# Tuning a minibinder against a DUF1033 family protein

The target is a DUF1033 family protein from Rossellomorea.

Target sequence: MEKRWRVVSTKSDAEPWWFFDGWEKDIMEEWTFKDKHDAIEKYIKDIQSFQEKFPHKKMKKYHSIAFWDKREVAFCEACDDDLQVYHGLILFEDDKPMVIIDDSETAYKIDESMKTNR

Starting binder, 89 residues: DAERSGLSPAERERYRAELSAKALRELDELKEERMREAAGASPEIRREILRKFQSPYVQRGFRDVESEAEMEDALKHVRHESLKIIAQQ

Predicted structure:
Amino acid sequence: MEKRWRVVSTKSDAEPWWFFDGWEKDIMEEWTFKDKHDAIEKYIKDIQSFQEKFPHKKMKKYHSIAFWDKREVAFCEACDDDLQVYHGLILFEDDKPMVIIDDSETAYKIDESMKTNR
Amino acid sequence: DAERSGLSPAERERYRAELSAKALRELDELKEERMREAAGASPEIRREILRKFQSPYVQRGFRDVESEAEMEDALKHVRHESLKIIAQQ
Repeated sequence: MEKRWRVVSTKSDAEPWWFFDGWEKDIMEEWTFKDKHDAIEKYIKDIQSFQEKFPHKKMKKYHSIAFWDKREVAFCEACDDDLQVYHGLILFEDDKPMVIIDDSETAYKIDESMKTNR
Repeated sequence: DAERSGLSPAERERYRAELSAKALRELDELKEERMREAAGASPEIRREILRKFQSPYVQRGFRDVESEAEMEDALKHVRHESLKIIAQQ
């Protein structure tokens, strides 16, 4: 079977790297690619777009990024608390987060896209 | 803040290792507390709560925290997930 890459966005009360059971219900958009480089380019484009919307961000392992605005909260009745809303981006290789650490070219491109001067 | 202070790479690694170890201990303590509080719950609810704490992704998330504040937020996430599980009974 042919490999697929996916760029997934989420909206959740937790950052995307937690993968709590049921996290799939929080998916907002999903893009599937047969070409790894096309997926990486989409991922980078989405990073740039989200940075213009949300003032805060945190990245884990290159393949997962959380963006947020402190004003955007959602009430959790079970918690009796307002929870921070996170907008997530995840880069998948098939059904697992893509391992990027040893791909220095891709890591460099992602690091460059995370710079805050625009 | 140790991350801003100009620490050497080795000093930053030691700080991260100590923080990671602390975060994993805090997670384990929270797990024990939540399991004690769930002693009267159904076996299915108890297993679901335990599964949250034993998740490889959750363990990695705690291992990878970068500050005390991030660790506290991580503990809050898992606590909130436990509350949501209990509420569904």

The target's site includes an aromatic stretch (Trp18, Phe19, Phe20), nearby acids (Asp13, Glu15, Asp21), a lysine cluster (Lys58, Lys60, Lys61) and a patch around Cys76 and Cys79. All structures and binding effects here are computed, and none is measured.

Each round swaps binder residues in the parent, the best design so far, beginning with the starting binder.

## Round 1

Tyr57 rests on target Phe19, Asp64 pairs with target Lys61 and hydrogen-bonds to Lys60, and Val65 grazes that Lys60. What follows from tyrosine 57 to tryptophan, aspartate 64 to glutamate and valine 65 to isoleucine?

Result: Predicted binding is essentially unchanged, so the parent stays. Trp57 also reaches target Pro97, Glu64 keeps the aspartate's contacts, and Ile65 has no steady partner. Similar chemistry seems tolerated here.

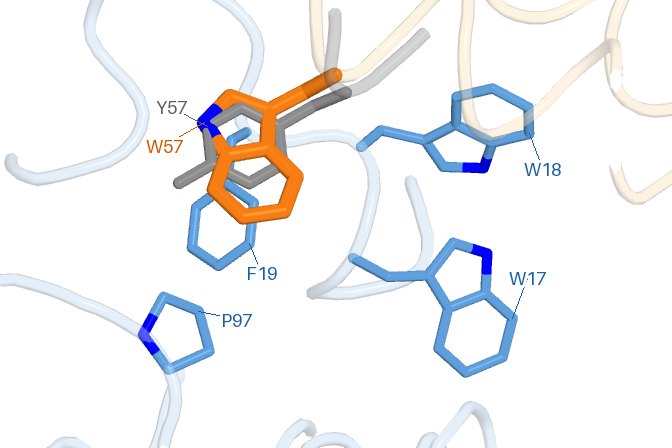
Tyrosine 57 to tryptophan near target Phe19 and Pro97, with the old side chain gray, the new one orange and target residues blue. These views use one predicted model apiece and draw its polar contacts as dashes; the description keeps to bonds found in a majority of the models.

## Round 2

Glu66 brushes target Lys60, Glu81 touches target Phe20 near Asp13, and Lys84 meets target Asp13 and Cys76. How do glutamate 66 to aspartate, glutamate 81 to glutamine and lysine 84 to glutamate fare?

Result: Predicted binding is greatly reduced. Asp66 gains a salt bridge to target Lys60, but Glu84 puts acid beside target Asp13. That repulsion is a plausible cause, though not isolated.

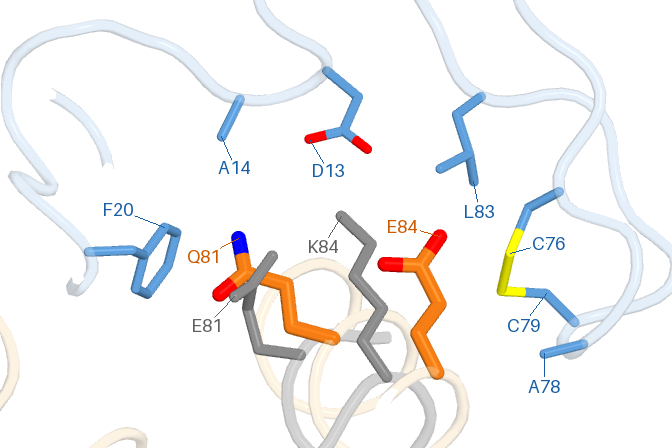
Lysine 84 to glutamate and glutamate 81 to glutamine near target Asp13, Phe20 and Cys76.

## Round 3

Arg60 and Glu66 skim target Lys61 and Lys60 respectively, while binder Leu83 contacts target Cys79. What about arginine 60 to methionine, glutamate 66 to tyrosine and leucine 83 to valine?

Result: This design comes out behind in the prediction. Met60 lies against target Lys61, Val83 meets target Ala78 and Cys79, and Tyr66 finds no lasting partner. Losing an acid near the lysines may outweigh the added packing.

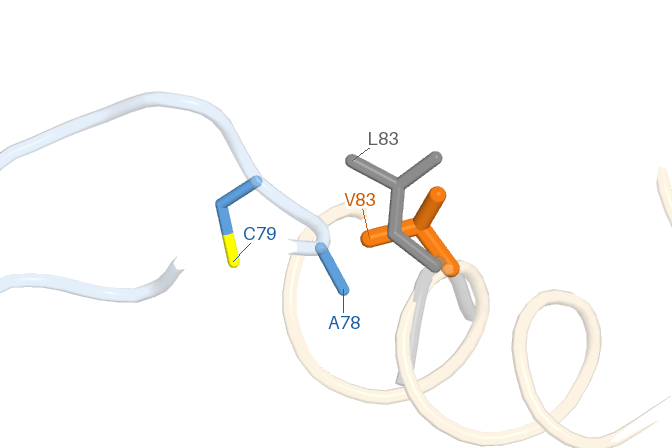
Leucine 83 to valine beside target Ala78 and Cys79.

## Round 4

Phe62, in the binder's third helix, leans on target Trp18. What does phenylalanine 62 to tyrosine do?

Result: Predicted binding drops sharply. Tyr62 still touches target Trp18, so the contacts do not explain the loss. The added hydroxyl may be poorly accommodated.

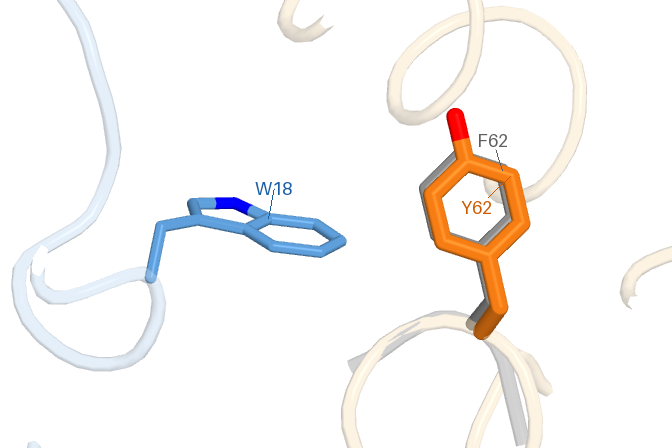
Phenylalanine 62 to tyrosine beside target Trp18.

## Round 5

Arg51 forms a salt bridge with target Asp21, Lys52 grazes target Phe20 and Asp21, and Val65 skims target Lys60. What comes of arginine 51 to histidine, lysine 52 to tyrosine and valine 65 to glutamate?

Result: The variant falls far behind in the prediction. Tyr52 meets target Phe20 and Glu65 pairs with target Lys60, but His51 loses the bridge, perhaps being too short and mostly uncharged. Binder Phe62 also leaves target Trp18, and Asp64 and Glu70 lose their bonds to target Lys60.

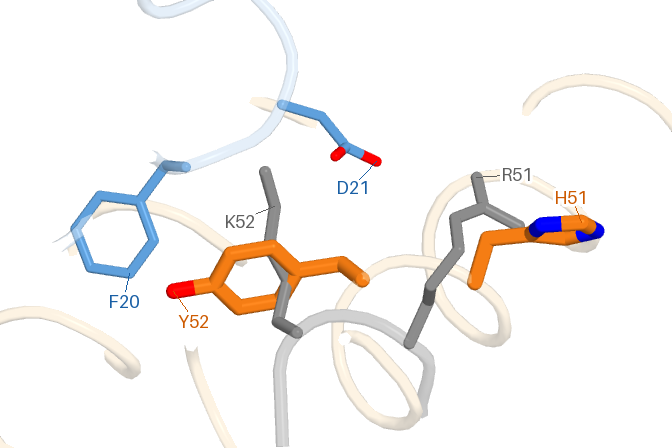
Lysine 52 to tyrosine and arginine 51 to histidine near target Phe20 and Asp21.

## Round 6

Lys52 and Glu81 border target Phe20, and Phe62 contacts target Trp18. How does the binder take lysine 52 to glutamate, phenylalanine 62 to tyrosine and glutamate 81 to aspartate?

Result: Predicted binding is reduced, though less than with Tyr62 alone. Glu52 and Asp81 touch target Phe20, while binder Glu48 approaches the like-charged target Asp21. Why the loss is milder is unclear.

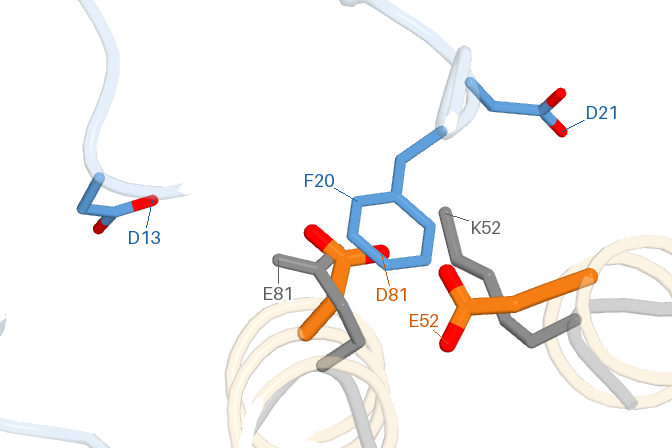
Glutamate 81 to aspartate and lysine 52 to glutamate near target Asp13, Phe20 and Asp21.

## Round 7

Glu81, in the fourth helix, touches target Phe20 close to the acidic Asp13. What does glutamate 81 to aspartate do alone?

Result: It comes out behind in the prediction. The new aspartate keeps target Phe20 and avoids Asp13, yet binder Asp64, His77 and Leu83 each lose a contact. The shorter side chain may seat the helix less well.

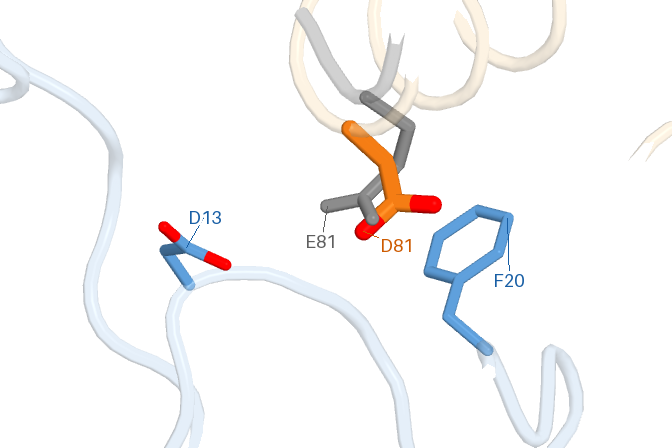
Glutamate 81 to aspartate near target Asp13 and Phe20.

## Round 8

Glu66 sits in a binder loop, just reaching target Lys60. What is the effect of glutamate 66 to lysine?

Result: Predicted binding is reduced. Lys66 has no steady contact, and binder Asp64 loses its backbone hydrogen bond to target Lys60. Positive charge probably suits the lysine cluster poorly.

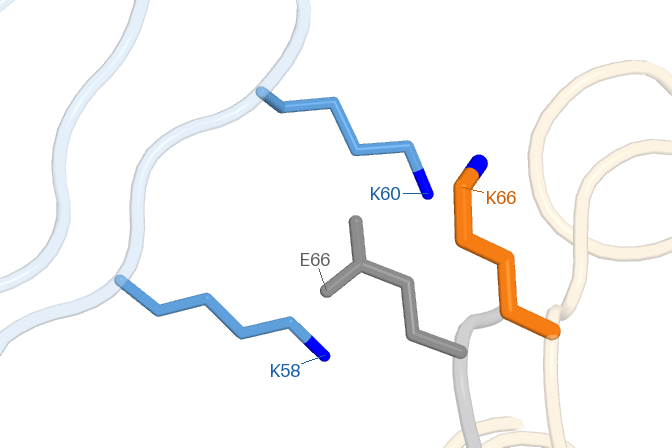
Glutamate 66 to lysine near target Lys58 and Lys60.

## Round 9

Phe62 presents a flat ring to target Trp18. What happens with phenylalanine 62 to isoleucine?

Result: The parent stays ahead in the prediction. Ile62 still meets target Trp18, but binder Asp64 and Leu83 lose contacts. Taken with the tyrosine result, this suggests a preference for a ring that is wholly nonpolar.

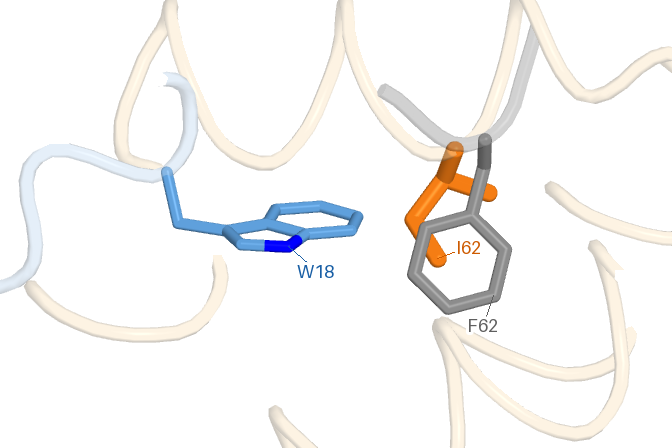
Phenylalanine 62 to isoleucine beside target Trp18.

## Round 10

Binder Leu83 lies against target Cys79. What does leucine 83 to alanine change?

Result: Predicted binding holds about level, and the parent is kept. Ala83 only brushes target Ala78, so the leucine's contact appears to contribute little.

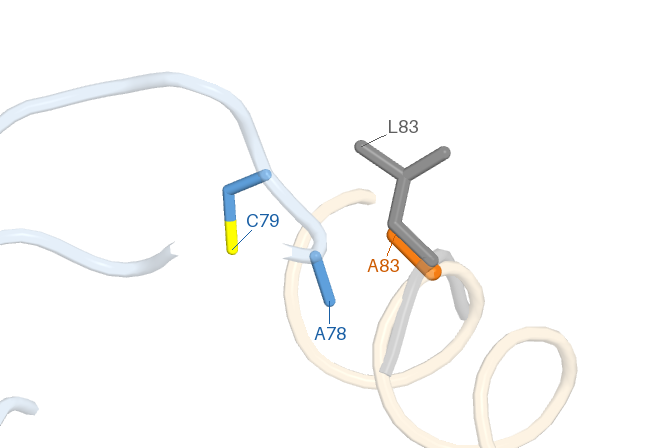
Leucine 83 to alanine near target Ala78 and Cys79.

## Round 11

Lys84 pairs with target Asp13 and runs alongside target Cys76. How does lysine 84 to alanine fare?

Result: Predicted binding is reduced. Ala84 loses both contacts, although binder Lys76 gains a bridge to target Asp81. As round 2 also suggests, a long positive side chain seems valuable opposite target Asp13.

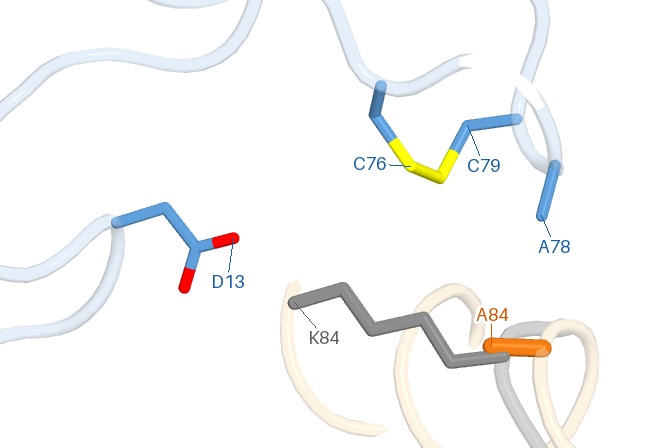
Lysine 84 to alanine near target Asp13 and Cys76.

## Round 12

Phe62 contacts target Trp18, Glu66 skims target Lys60, and Glu81 touches target Phe20. What follows from phenylalanine 62 to histidine, glutamate 66 to proline and glutamate 81 to alanine?

Result: A large loss of binding is predicted. His62 merely grazes target Lys61, while Pro66 and Ala81 lack stable partners. Binder Tyr57 and Val58 lose target Phe19 and Phe20 respectively, suggesting a shifted fit on the aromatic stretch.

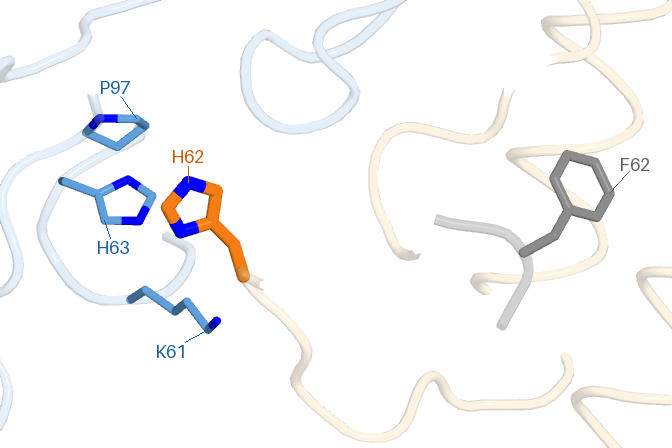
Phenylalanine 62 to histidine near target Lys61, His63 and Pro97, with the old binder overlaid on the new pose.

## Round 13

Glu66 brushes target Lys60, Glu70 bridges target Lys58 and Lys60, and binder Leu83 meets target Cys79. What about glutamate 66 to tyrosine, glutamate 70 to aspartate and leucine 83 to arginine?

Result: The trio comes out behind in the prediction. Asp70 loses its salt bridges, possibly for lack of reach. Tyr66 and Arg83 make little contact, and the blame cannot be divided.

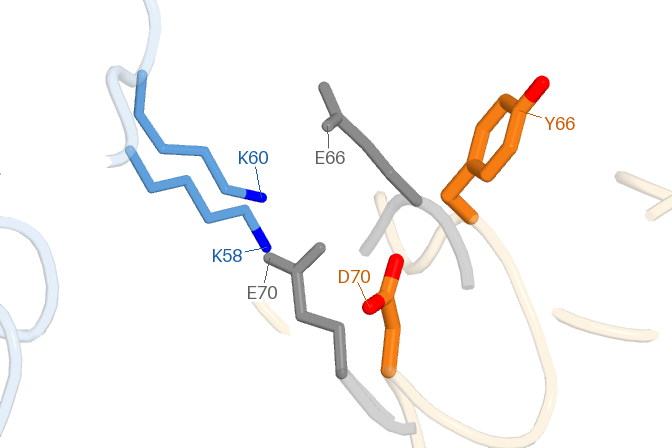
Glutamate 70 to aspartate and glutamate 66 to tyrosine near target Lys58 and Lys60.

## Round 14

Arg60 skims target Lys61. His77 touches target Ala14, Trp18 and Phe20 and hydrogen-bonds to Glu15, while His80 meets target Cys79 and Leu83. What comes of arginine 60 to glutamine, histidine 77 to isoleucine and histidine 80 to asparagine?

Result: Predicted binding is improved, and this becomes the parent. Gln60 settles against target Lys61, Ile77 keeps the packing without the hydrogen bond, and Asn80 keeps its neighbours. A greasier residue among the aromatics or less positive charge near the lysines could help, but no swap is tested alone.

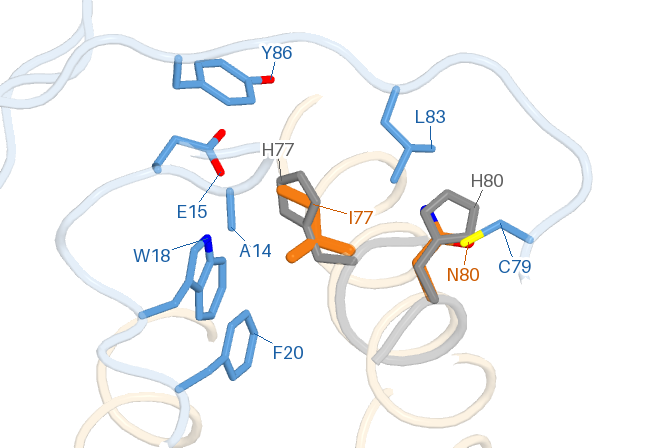
Histidine 77 to isoleucine and histidine 80 to asparagine near target Ala14, Glu15, Trp18, Phe20, Cys79 and Leu83.

## Round 15

In the new parent, Glu70 lies along target Lys58 and pairs with both it and Lys60. What does glutamate 70 to methionine do?

Result: Predicted binding is reduced. Met70 holds no steady contact, and binder Glu66 loses a bridge to target Lys58. With round 13, this suggests the position needs both charge and length.

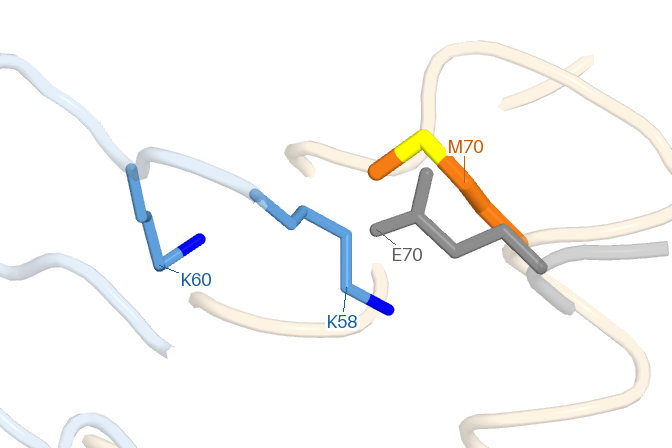
Glutamate 70 to methionine near target Lys58 and Lys60.

## Round 16

Lys52, in the second helix, now touches target Phe20 and pairs with target Asp21. How does lysine 52 to leucine fare?

Result: It comes out ahead in the prediction and becomes the parent. Leu52 gives up the bridge but stays against target Phe20. A compact nonpolar side chain probably suits that ring better, while binder Arg51 still serves target Asp21.

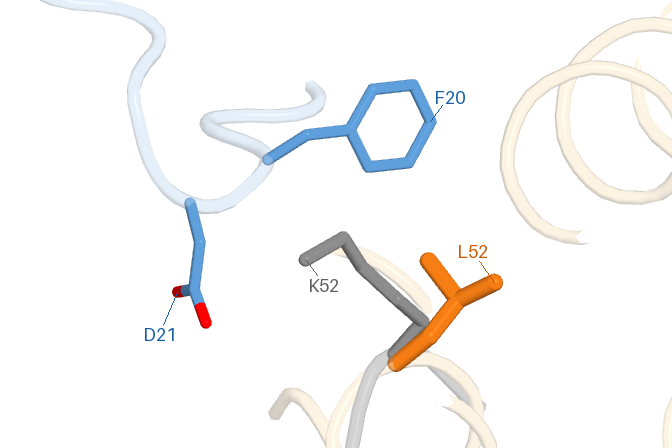
Lysine 52 to leucine near target Phe20 and Asp21.

## Round 17

Ala74 rests on target Trp18, and Val78 and Glu81 on target Phe20. What follows from alanine 74 to lysine, valine 78 to glutamate and glutamate 81 to lysine?

Result: Predicted binding is greatly reduced, and the model cannot place the binder reliably. New contacts are therefore unknown, but long charged side chains at 74 and 78 would plausibly disrupt the nonpolar fit.

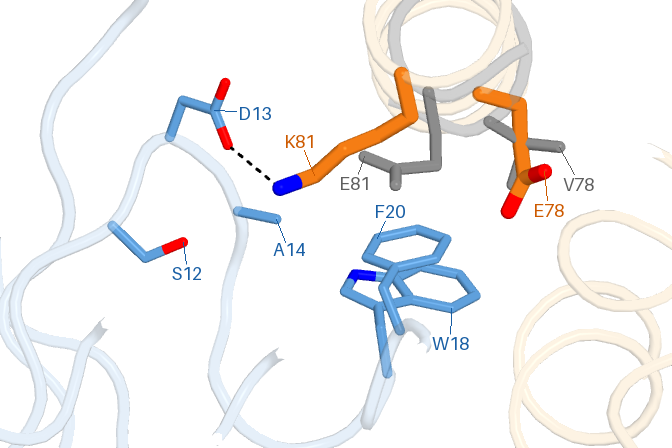
Glutamate 81 to lysine and valine 78 to glutamate near target Asp13, Trp18 and Phe20.

## Round 18

Tyr57 contacts target Phe19, Val58 meets target Trp18 and Phe20, and Gly61 grazes that Trp18. What about tyrosine 57 to arginine, valine 58 to methionine and glycine 61 to glutamate?

Result: The variant trails in the prediction. Arg57 and Met58 keep their partners, and Glu61 reaches target Trp18 and Lys60, but binder Asp64 loses its bonds to target Lys60 and Lys61. Added bulk may displace this helix.

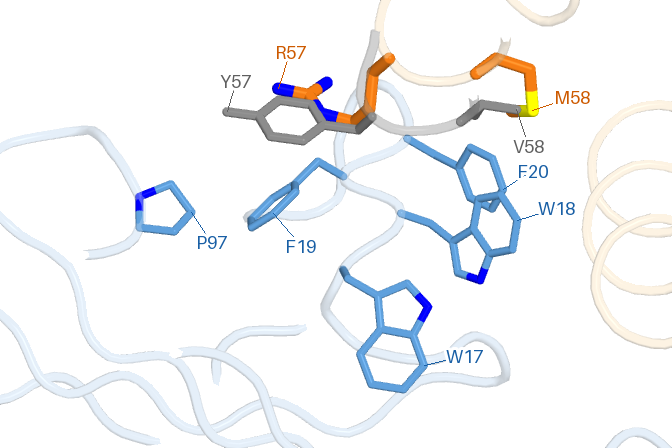
Tyrosine 57 to arginine and valine 58 to methionine near target Trp18, Phe19 and Phe20.

## Round 19

Binder Glu18, Glu37 and Gln54 make no lasting target contact. What is the effect of glutamate 18 to arginine, glutamate 37 to arginine and glutamine 54 to alanine?

Result: Predicted binding stays about the same, and the parent is retained. The new residues also stay clear of the target, which likely explains it.

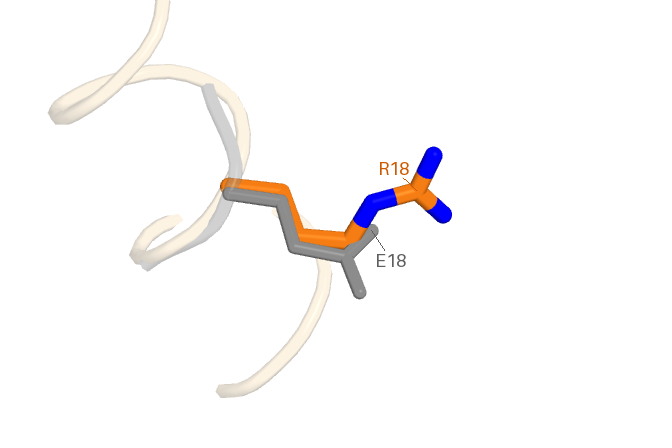
Glutamate 18 to arginine, with no target residue close enough to draw.

## What the target wants

The best design comes from round 16 and carries Leu52, Gln60, Ile77 and Asn80. It is far ahead of the start in predicted binding, with a confidently modelled interface.

Final binder: DAERSGLSPAERERYRAELSAKALRELDELKEERMREAAGASPEIRREILRLFQSPYVQQGFRDVESEAEMEDALKIVRNESLKIIAQQ

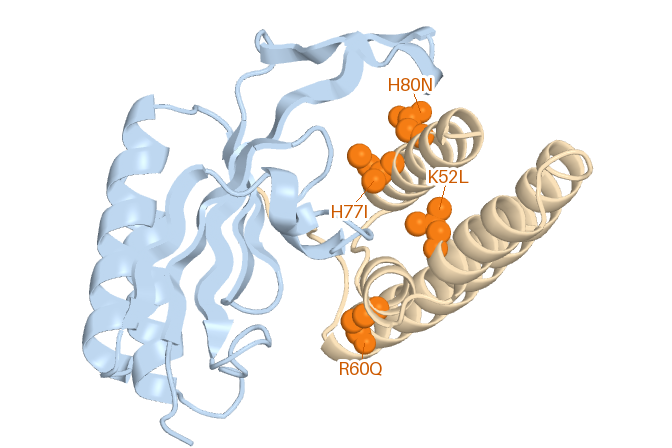
The final complex, with the target pale blue, the binder pale orange and changed side chains as orange spheres.

The predictions favor nonpolar cover for the target's Trp18, Phe19 and Phe20, supplied by binder Leu52, Tyr57, Val58, Phe62, Ala74, Ile77 and Val78. Single swaps support leucine at 52 and phenylalanine at 62. Ile77 is supported only together with the neutral, polar Gln60 and Asn80.

Around that core, they favor long, complementary charges: binder Lys84 opposite target Asp13, Glu70 opposite target Lys58 and Lys60 and, less certainly, Arg51 opposite target Asp21. Binder Asp64 adds an acid beside target Lys61, and binder position 83 tolerates alanine.

The predictions argue against tyrosine or isoleucine at binder position 62, lysine at 66, shortening Glu81 to aspartate, and removing the charge at 70 or 84. Grouped swaps also caution against bulky charged residues at 74 and 78. An extra contact alone is a poor guide, since several designs gain one and still lose predicted binding.